# Designing a minibinder against a CPA2 antiporter regulatory subunit

The target is the potassium/proton antiporter regulatory subunit, CPA2 family, from Micrococcales.

Target sequence: MQITQTLLPGVGMRYDMTTARGVPLSVVVHREGQADLCVLDRDDPDDVRLQLALNEDEVDALAELLGAARIAEGLLDVTRAIPGLETARLAIEPGSPFAGHPLGSTRARTLTGCSIVAIVRGDDVVAAPGPDERLEAGDVLVVVGSATGIDQLRVRLQPA

Starting binder: SNEIFFRQLLYLYFQIKETEEELARVERDPSSSRREIRRVRRKLRFLEYRFKFVVRYLVRNNQ

Here is the predicted structure of the unmutated complex.
Amino acid sequence: MQITQTLLPGVGMRYDMTTARGVPLSVVVHREGQADLCVLDRDDPDDVRLQLALNEDEVDALAELLGAARIAEGLLDVTRAIPGLETARLAIEPGSPFAGHPLGSTRARTLTGCSIVAIVRGDDVVAAPGPDERLEAGDVLVVVGSATGIDQLRVRLQPA
Amino acid sequence: SNEIFFRQLLYLYFQIKETEEELARVERDPSSSRREIRRVRRKLRFLEYRFKFVVRYLVRNNQ
Repeated sequence: MQITQTLLPGVGMRYDMTTARGVPLSVVVHREGQADLCVLDRDDPDDVRLQLALNEDEVDALAELLGAARIAEGLLDVTRAIPGLETARLAIEPGSPFAGHPLGSTRARTLTGCSIVAIVRGDDVVAAPGPDERLEAGDVLVVVGSATGIDQLRVRLQPA
Repeated sequence: SNEIFFRQLLYLYFQIKETEEELARVERDPSSSRREIRRVRRKLRFLEYRFKFVVRYLVRNNQ
């Protein structure tokens, strides 16, 4: 597959490609960040079958949606070099030694190899929490790690 | 199967971390425009929104 680029003076850049099924696609990205996406007829390229005007935020959102799985496959290839990578939900019980303490005090990555990627607190989610995020009883940690590492972290988080 | 959502979870997590680093860099750099800083902040907020949606889905649908 080949993408053709054309400079549109005073407007932006035009990208043309043809899909594997033979559908011509034209994308004009304007200097201000908005875009026009055109799907053309395979038998008559002057016949526009679909035209979408996207603002800058919509362009960014669509680019992220289209690229997410392919980038994640690359990241998963790297993480698949770590055998048995799993997710788990680990609750912070009222008697946990970490209730009321910073997330970093768990030393989860250092001691267990696990990453704590989210905290679920009722209806709220703390995304990608930093080490200073305070843990509370009732929190559910979303954890990524090996089965062994997750078991080790579970034991660490339990009440004494 | 939750593999598609697990892939999205990991992708968004790493994108959030990378964008947090980018934000720190542009905020530190006196040559960065306020427009560029706002663009990176918007990107980070949208990534967090998407990430939170995936987390809520996985938590609610893995029972």

None of these binders has been made or assayed, so every structure and binding outcome here is a prediction.

## The binder's second helix and tail

The first variant changes binder arginine 60 to asparagine, and the predicted effect is neutral. Neither side chain keeps a contact with the target from this spot late in the second helix, which probably explains why the charge is dispensable. Elsewhere, binder Phe46 picks up a contact with target Leu65, but the starting design remains the running best.

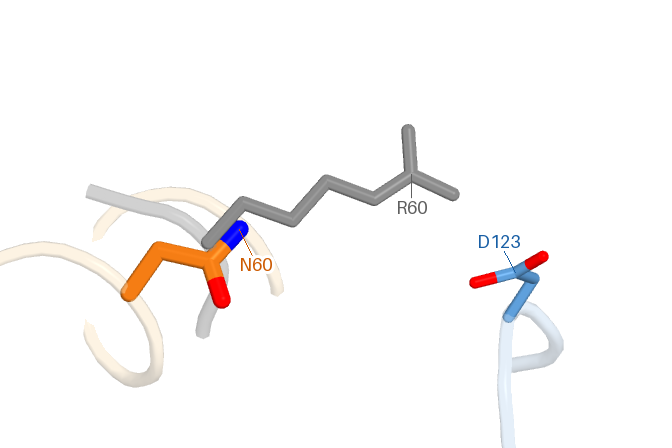
Binder arginine 60 (gray) to asparagine (orange), with target Asp123 in blue. Dashes in these pictures mark polar contacts in a single prediction; the text follows the consensus of the predictions, so the two can differ.

Changing valine 59 to isoleucine, next door, is predicted to be harmless but no help. Valine only grazes target Arg89, Val120 and Val142, while the longer isoleucine rests against Arg89 and Val120. Other contacts may offset this: binder Arg42 gains a salt bridge to target Asp60, but binder Glu3 loses its bridge to target Arg80. Valine stays.

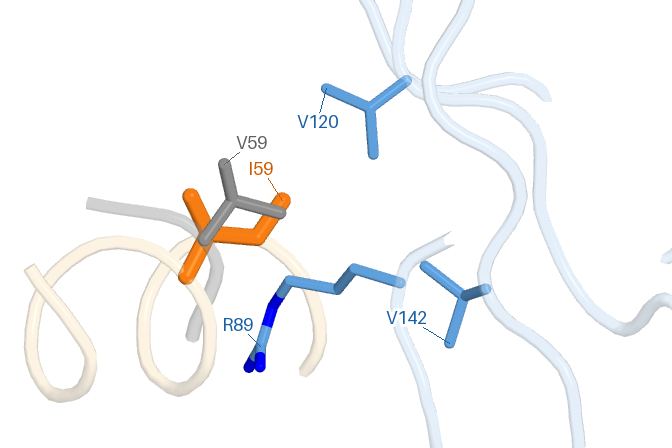
Valine 59 to isoleucine, with target Arg89, Val120 and Val142.

The variant with lysine 52 to histidine underperforms in silico. In the running best, this second-helix lysine lies against target Val125 and Ala127. Its flexible hydrocarbon stem may suit those small nonpolar residues better than a polar ring does. The variant cannot be placed reliably on the target, however, so its contacts are unknown.

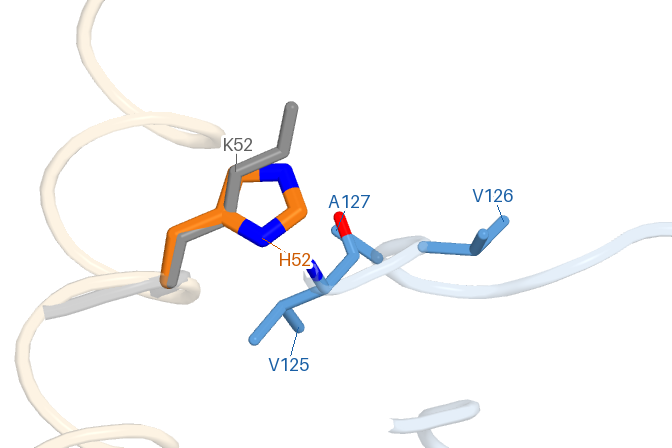
Lysine 52 to histidine, overlaid on the earlier design's pose, with target Val125, Val126 and Ala127.

In the binder's tail, asparagine 62 to threonine is expected to enhance affinity. Asparagine hardly reaches target Arg89, whereas Thr62 hydrogen bonds to it through the binder backbone. The branched side chain may hold the tail in a suitable shape for that bond. Although the salt bridge from binder Glu3 to target Arg80 is lost, this variant becomes the running best.

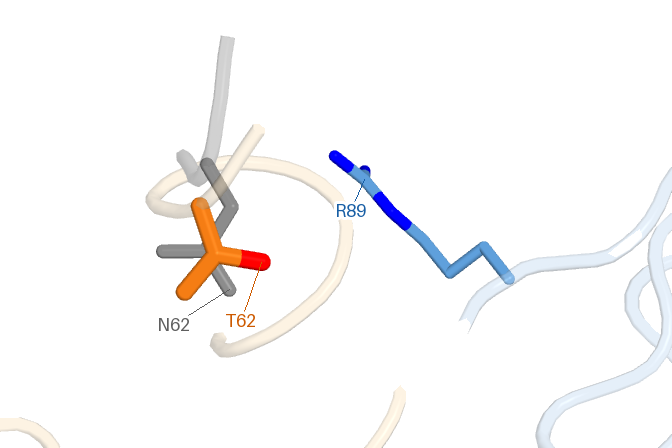
Asparagine 62 to threonine, with target Arg89.

## Facing the target's helices and strands

On the first helix, arginine 7 to glutamate has a negative predicted effect. The arginine leans on target Leu76 and sits near target Arg80, so reversing its charge could in principle turn repulsion into attraction. Instead, the variant has no dependable binding pose. The long side chain's packing may be worth more than the nearby positive charge costs.

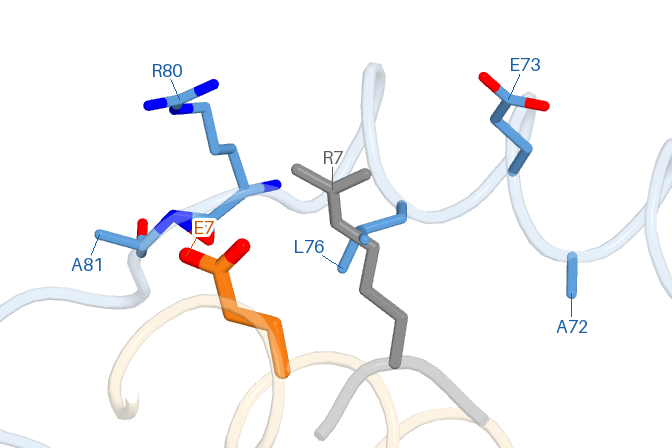
Arginine 7 to glutamate, with target Glu73, Leu76 and Arg80.

Arginine 7 to glutamine also gives a poorer predicted binder, again with an uncertain placement. Glutamine removes the positive charge near target Arg80 without adding a negative one, so glutamate's acidity is unlikely to be the whole problem. Both results fit a need for arginine's reach or its charged, hydrogen-bonding tip. Arg7 is kept.

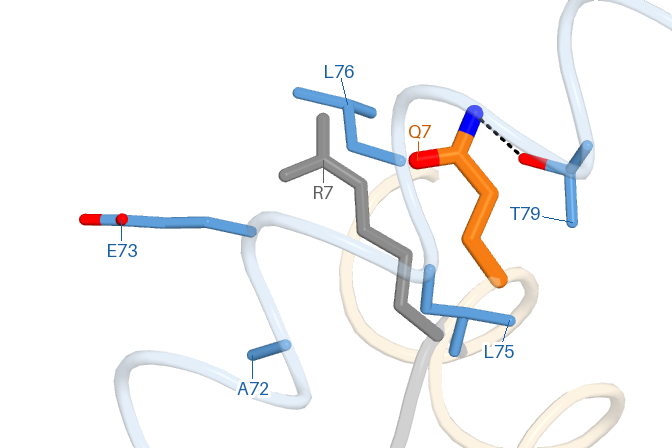
Arginine 7 to glutamine, with target Glu73, Leu75, Leu76 and Thr79.

Back on the second helix, lysine 52 to valine is expected to reduce affinity sharply. No trustworthy pose shows what becomes of the packing against target Val125 and Ala127. Taken with histidine, the result suggests that this position needs length and flexibility, which a short hydrophobic residue cannot supply. Valine is also a weaker helix former than lysine.

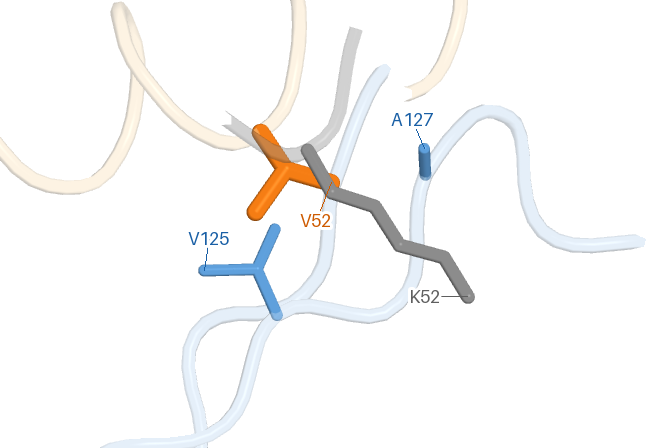
Lysine 52 to valine, with target Val125 and Ala127.

Changing tyrosine 11 to methionine in the first helix is predicted to be harmful. The tyrosine covers Ala68 and Ile71 on a helical part of the target. A thin, flexible methionine may cover that surface less well than a broad ring, though the variant's pose is too uncertain to confirm it.

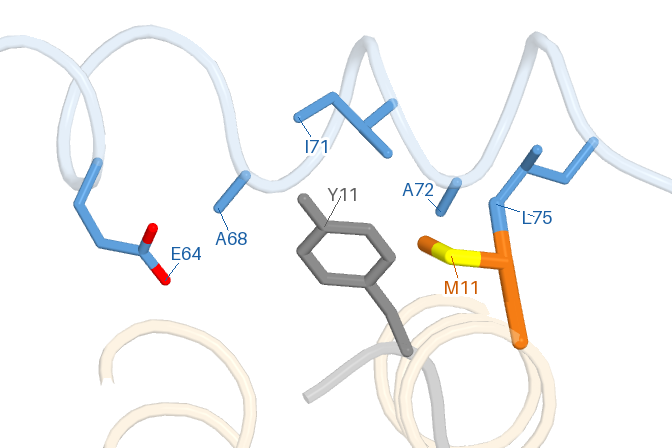
Tyrosine 11 to methionine, with target Ala68, Ile71 and Leu75.

Leucine 9 to tryptophan, on the same helix, underperforms badly in silico. Leucine just brushes target Val117, and the tryptophan variant has no reliable placement. Light contact need not mean spare room: the large indole may crowd the target or disturb the packing between the binder's helices. Leu9 stays.

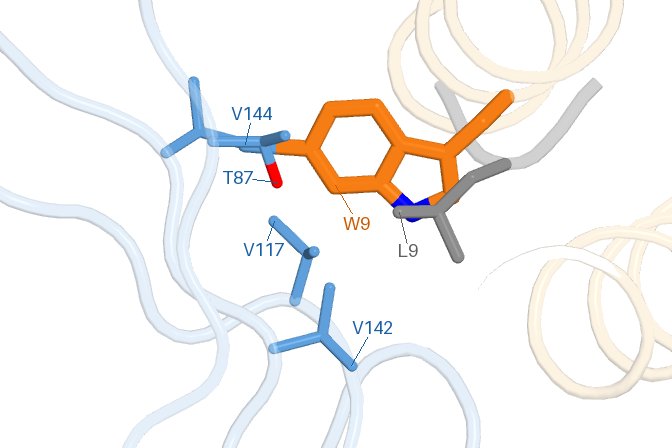
Leucine 9 to tryptophan, with target Thr87, Val117, Val142 and Val144.

Near the end of the second helix, leucine 58 to tryptophan has a positive predicted effect. Leucine only skims target Arg89, but tryptophan spreads across Thr87, Arg89 and Val142 on the target's strands. Their methyl groups and arginine stem plausibly make a good bed for a flat ring.

Elsewhere, binder Tyr11 gains target Leu75 and binder Arg35 forms a salt bridge with target Glu56, while binder Val55 leaves target Ala118. Trp58 joins Thr62 in the running best.

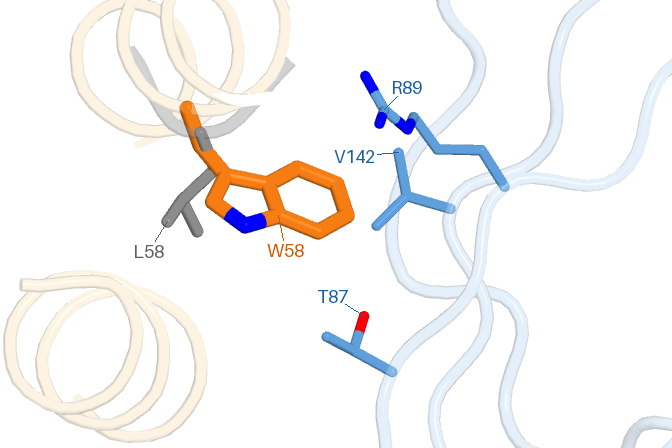
Leucine 58 to tryptophan, with target Thr87, Arg89 and Val142.

## The target's acidic stretch and the binder's first helix

Changing arginine 42 to leucine in the second helix leaves predicted binding about the same. Arginine packs against target Asp57 and forms a salt bridge with it, while leucine makes only glancing contact with target Asp57, Asp60, Ala61 and Glu64. The binder also shifts, and its Arg7 loses target Leu76. The bridge seems to contribute little, perhaps because water competes for the charges. The substitution is not kept.

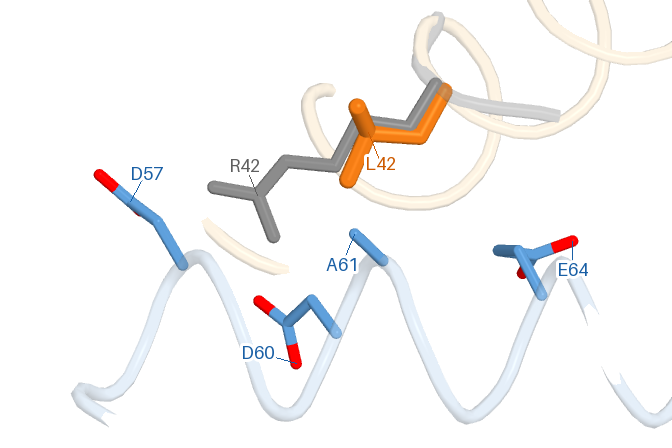
Arginine 42 to leucine, with the old binder overlaid on the new pose beside target Asp57, Asp60, Ala61 and Glu64.

Glutamine 8 to isoleucine, in the first helix, is neutral in silico. Glutamine has no lasting target contact, and isoleucine settles against target Leu75. The nonpolar pairing is chemically reasonable but apparently adds too little to matter, so the running best is unchanged.

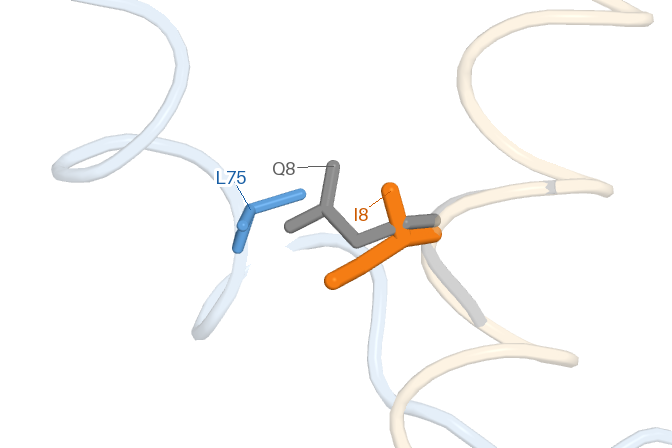
Glutamine 8 to isoleucine, with the old binder overlaid on the new pose beside target Leu75.

Phenylalanine 6 to alanine gives a better predicted binder. The phenylalanine contacts target Leu85, Glu86, Thr87 and Val144, and alanine retains only Leu85 and Glu86. Its neighbours, however, gain hydrogen bonds to the target backbone: binder Glu3 to Gly84, and binder Arg7 to Thr79 and Ile82.

Removing the ring may let this end of the first helix sit closer to the target's loop. That would have to outweigh some losses, as binder Arg7 leaves target Leu76, binder Glu48 leaves target Ala127, and binder Arg56 gives up its hydrogen bond to target Asp123. Ala6 is carried forward.

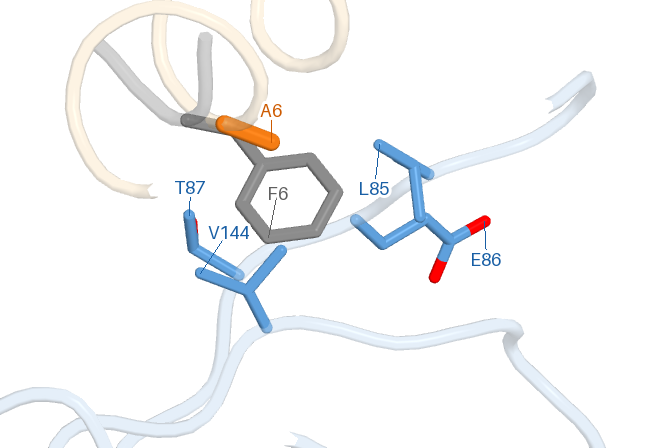
Phenylalanine 6 to alanine, with the old binder overlaid on the new pose beside target Leu85, Glu86, Thr87 and Val144.

Further along the first helix, glutamine 15 to arginine is expected to reduce affinity. Glutamine scarcely meets target Leu75, whereas arginine forms a salt bridge with target Glu64. Binder Arg50 also gains a bridge to Glu64, and binder Leu10 and Leu47 gain packing.

However, binder Glu3 loses its hydrogen bond to target Gly84, and binder Arg35 parts from target Glu56. Gains in the middle may come at the expense of the ends of the interface, though the contacts alone do not settle it. Gln15 stays.

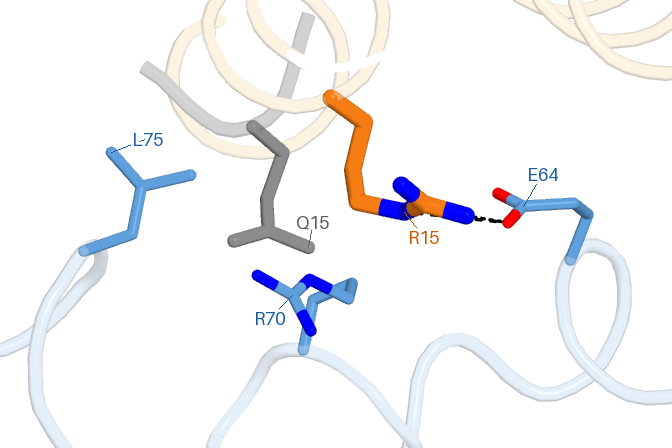
Glutamine 15 to arginine, with target Glu64, Arg70 and Leu75.

## Along the face of the second helix

The variant with arginine 35 to phenylalanine performs about as well as the running best in silico. The arginine, early in the second helix, forms salt bridges with target Glu56 and Asp60, while phenylalanine merely brushes target Arg31. As at binder position 42, pairing with this acidic stretch looks dispensable. With nothing gained, Arg35 remains.

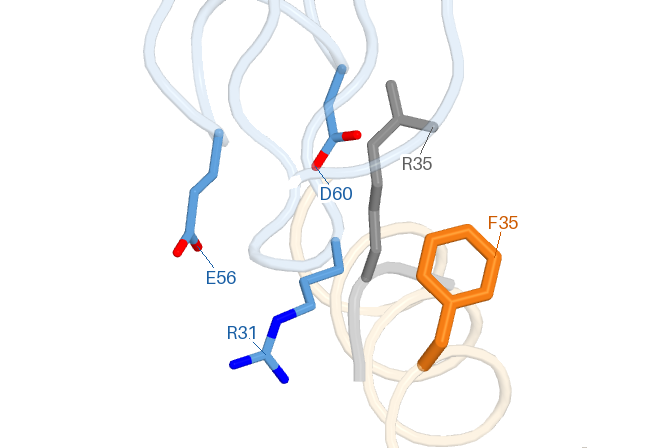
Arginine 35 to phenylalanine, with target Arg31, Glu56 and Asp60.

Changing phenylalanine 51 to leucine has a strongly positive predicted effect. Phenylalanine presses against target Val117, Ala118 and Ala127, and leucine keeps only Ala127. Around it, binder Leu9 now packs against target Val117, binder Tyr13 reaches target Ser115, and binder Glu48 regains target Ala127.

A plausible reading is that the ring acts as a spacer, and the smaller, still nonpolar leucine lets both helices settle onto the target's strands. This variant becomes the running best.

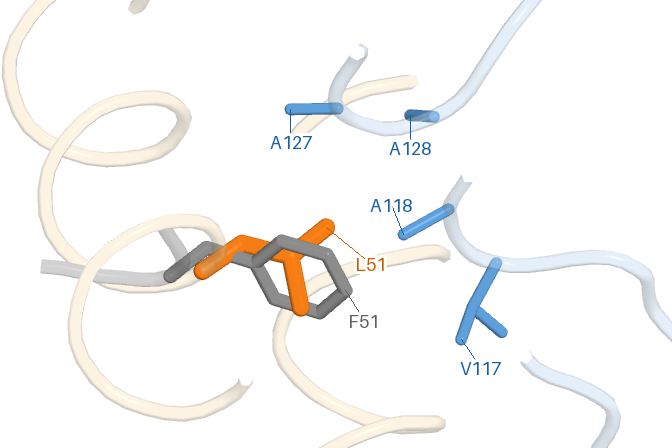
Phenylalanine 51 to leucine, with target Val117, Ala118, Ala127 and Ala128.

Arginine 42 to phenylalanine is predicted to be neither helpful nor harmful. In the running best, arginine now simply rests on target Ala61. The ring extends that contact to target Glu64 and Leu65, and binder Arg35 gains a salt bridge to target Asp60, but binder Phe46 loses Ala61. Together with the leucine result, this suggests a tolerant position. Arg42 stays.

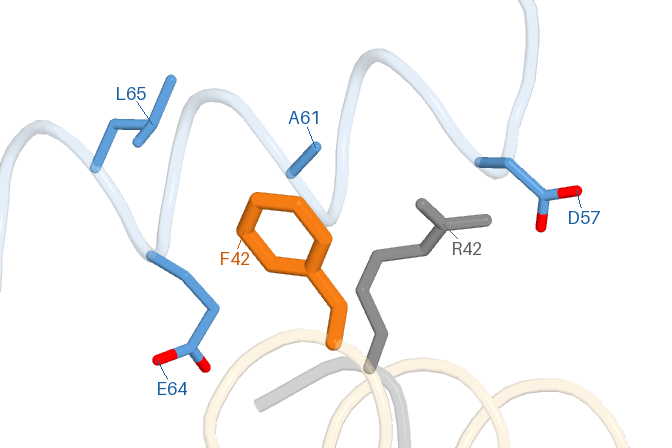
Arginine 42 to phenylalanine, with target Asp57, Ala61, Glu64 and Leu65.

## The interface as a whole

The overall best design combines phenylalanine 6 to alanine, phenylalanine 51 to leucine, leucine 58 to tryptophan and asparagine 62 to threonine. It is a far better predicted binder than the starting design, and its interface is modelled with confidence.

Final binder: SNEIFARQLLYLYFQIKETEEELARVERDPSSSRREIRRVRRKLRFLEYRLKFVVRYWVRNTQ

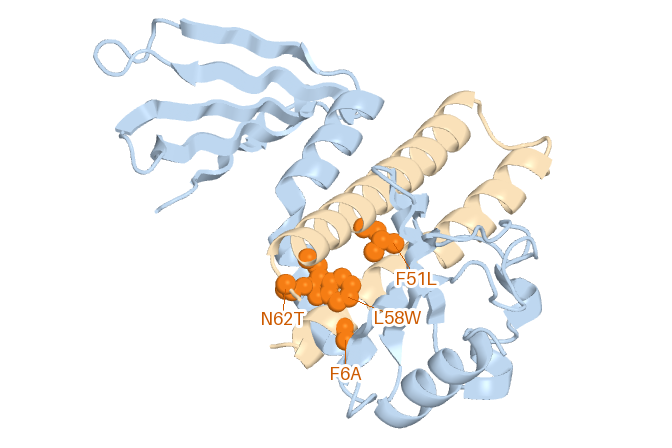
The final complex, with the target in pale blue, the binder in pale orange and the side chains that differ from the start as orange spheres.

The predictions favor side chains sized to let both binder helices lie close to the target. That means a small residue at position 6 beside target Leu85 and Glu86, a medium aliphatic one at 51 against target Ala127, and leucine at 9 against target Val117 and Val144. Added bulk is favored at 58, where tryptophan covers target Thr87, Ala88, Arg89 and Val142. Nearby, binder Thr62 hydrogen bonds to Arg89 through both backbone and side chain.

They also favor keeping arginine at 7 to reach the backbone of target Thr79 and Ile82, tyrosine at 11 over the target's helical surface from Ile71 to Val78, and a long lysine at 52 across target Val125 and Ala127. Binder Tyr13, Ile16 and Lys17 gather around target Ala128, although no variant probes them.

The substitutions to avoid, by these predictions, are tryptophan at 9 and valine at 52 above all, followed by histidine at 52, glutamate or glutamine at 7, methionine at 11 and arginine at 15. Binder positions 8, 35, 42, 59 and 60 tolerate the substitutions tried without benefiting. Overall, the predictions favor a close fit against the target's strands and adjoining loops over extra salt bridges to its acidic helical surface.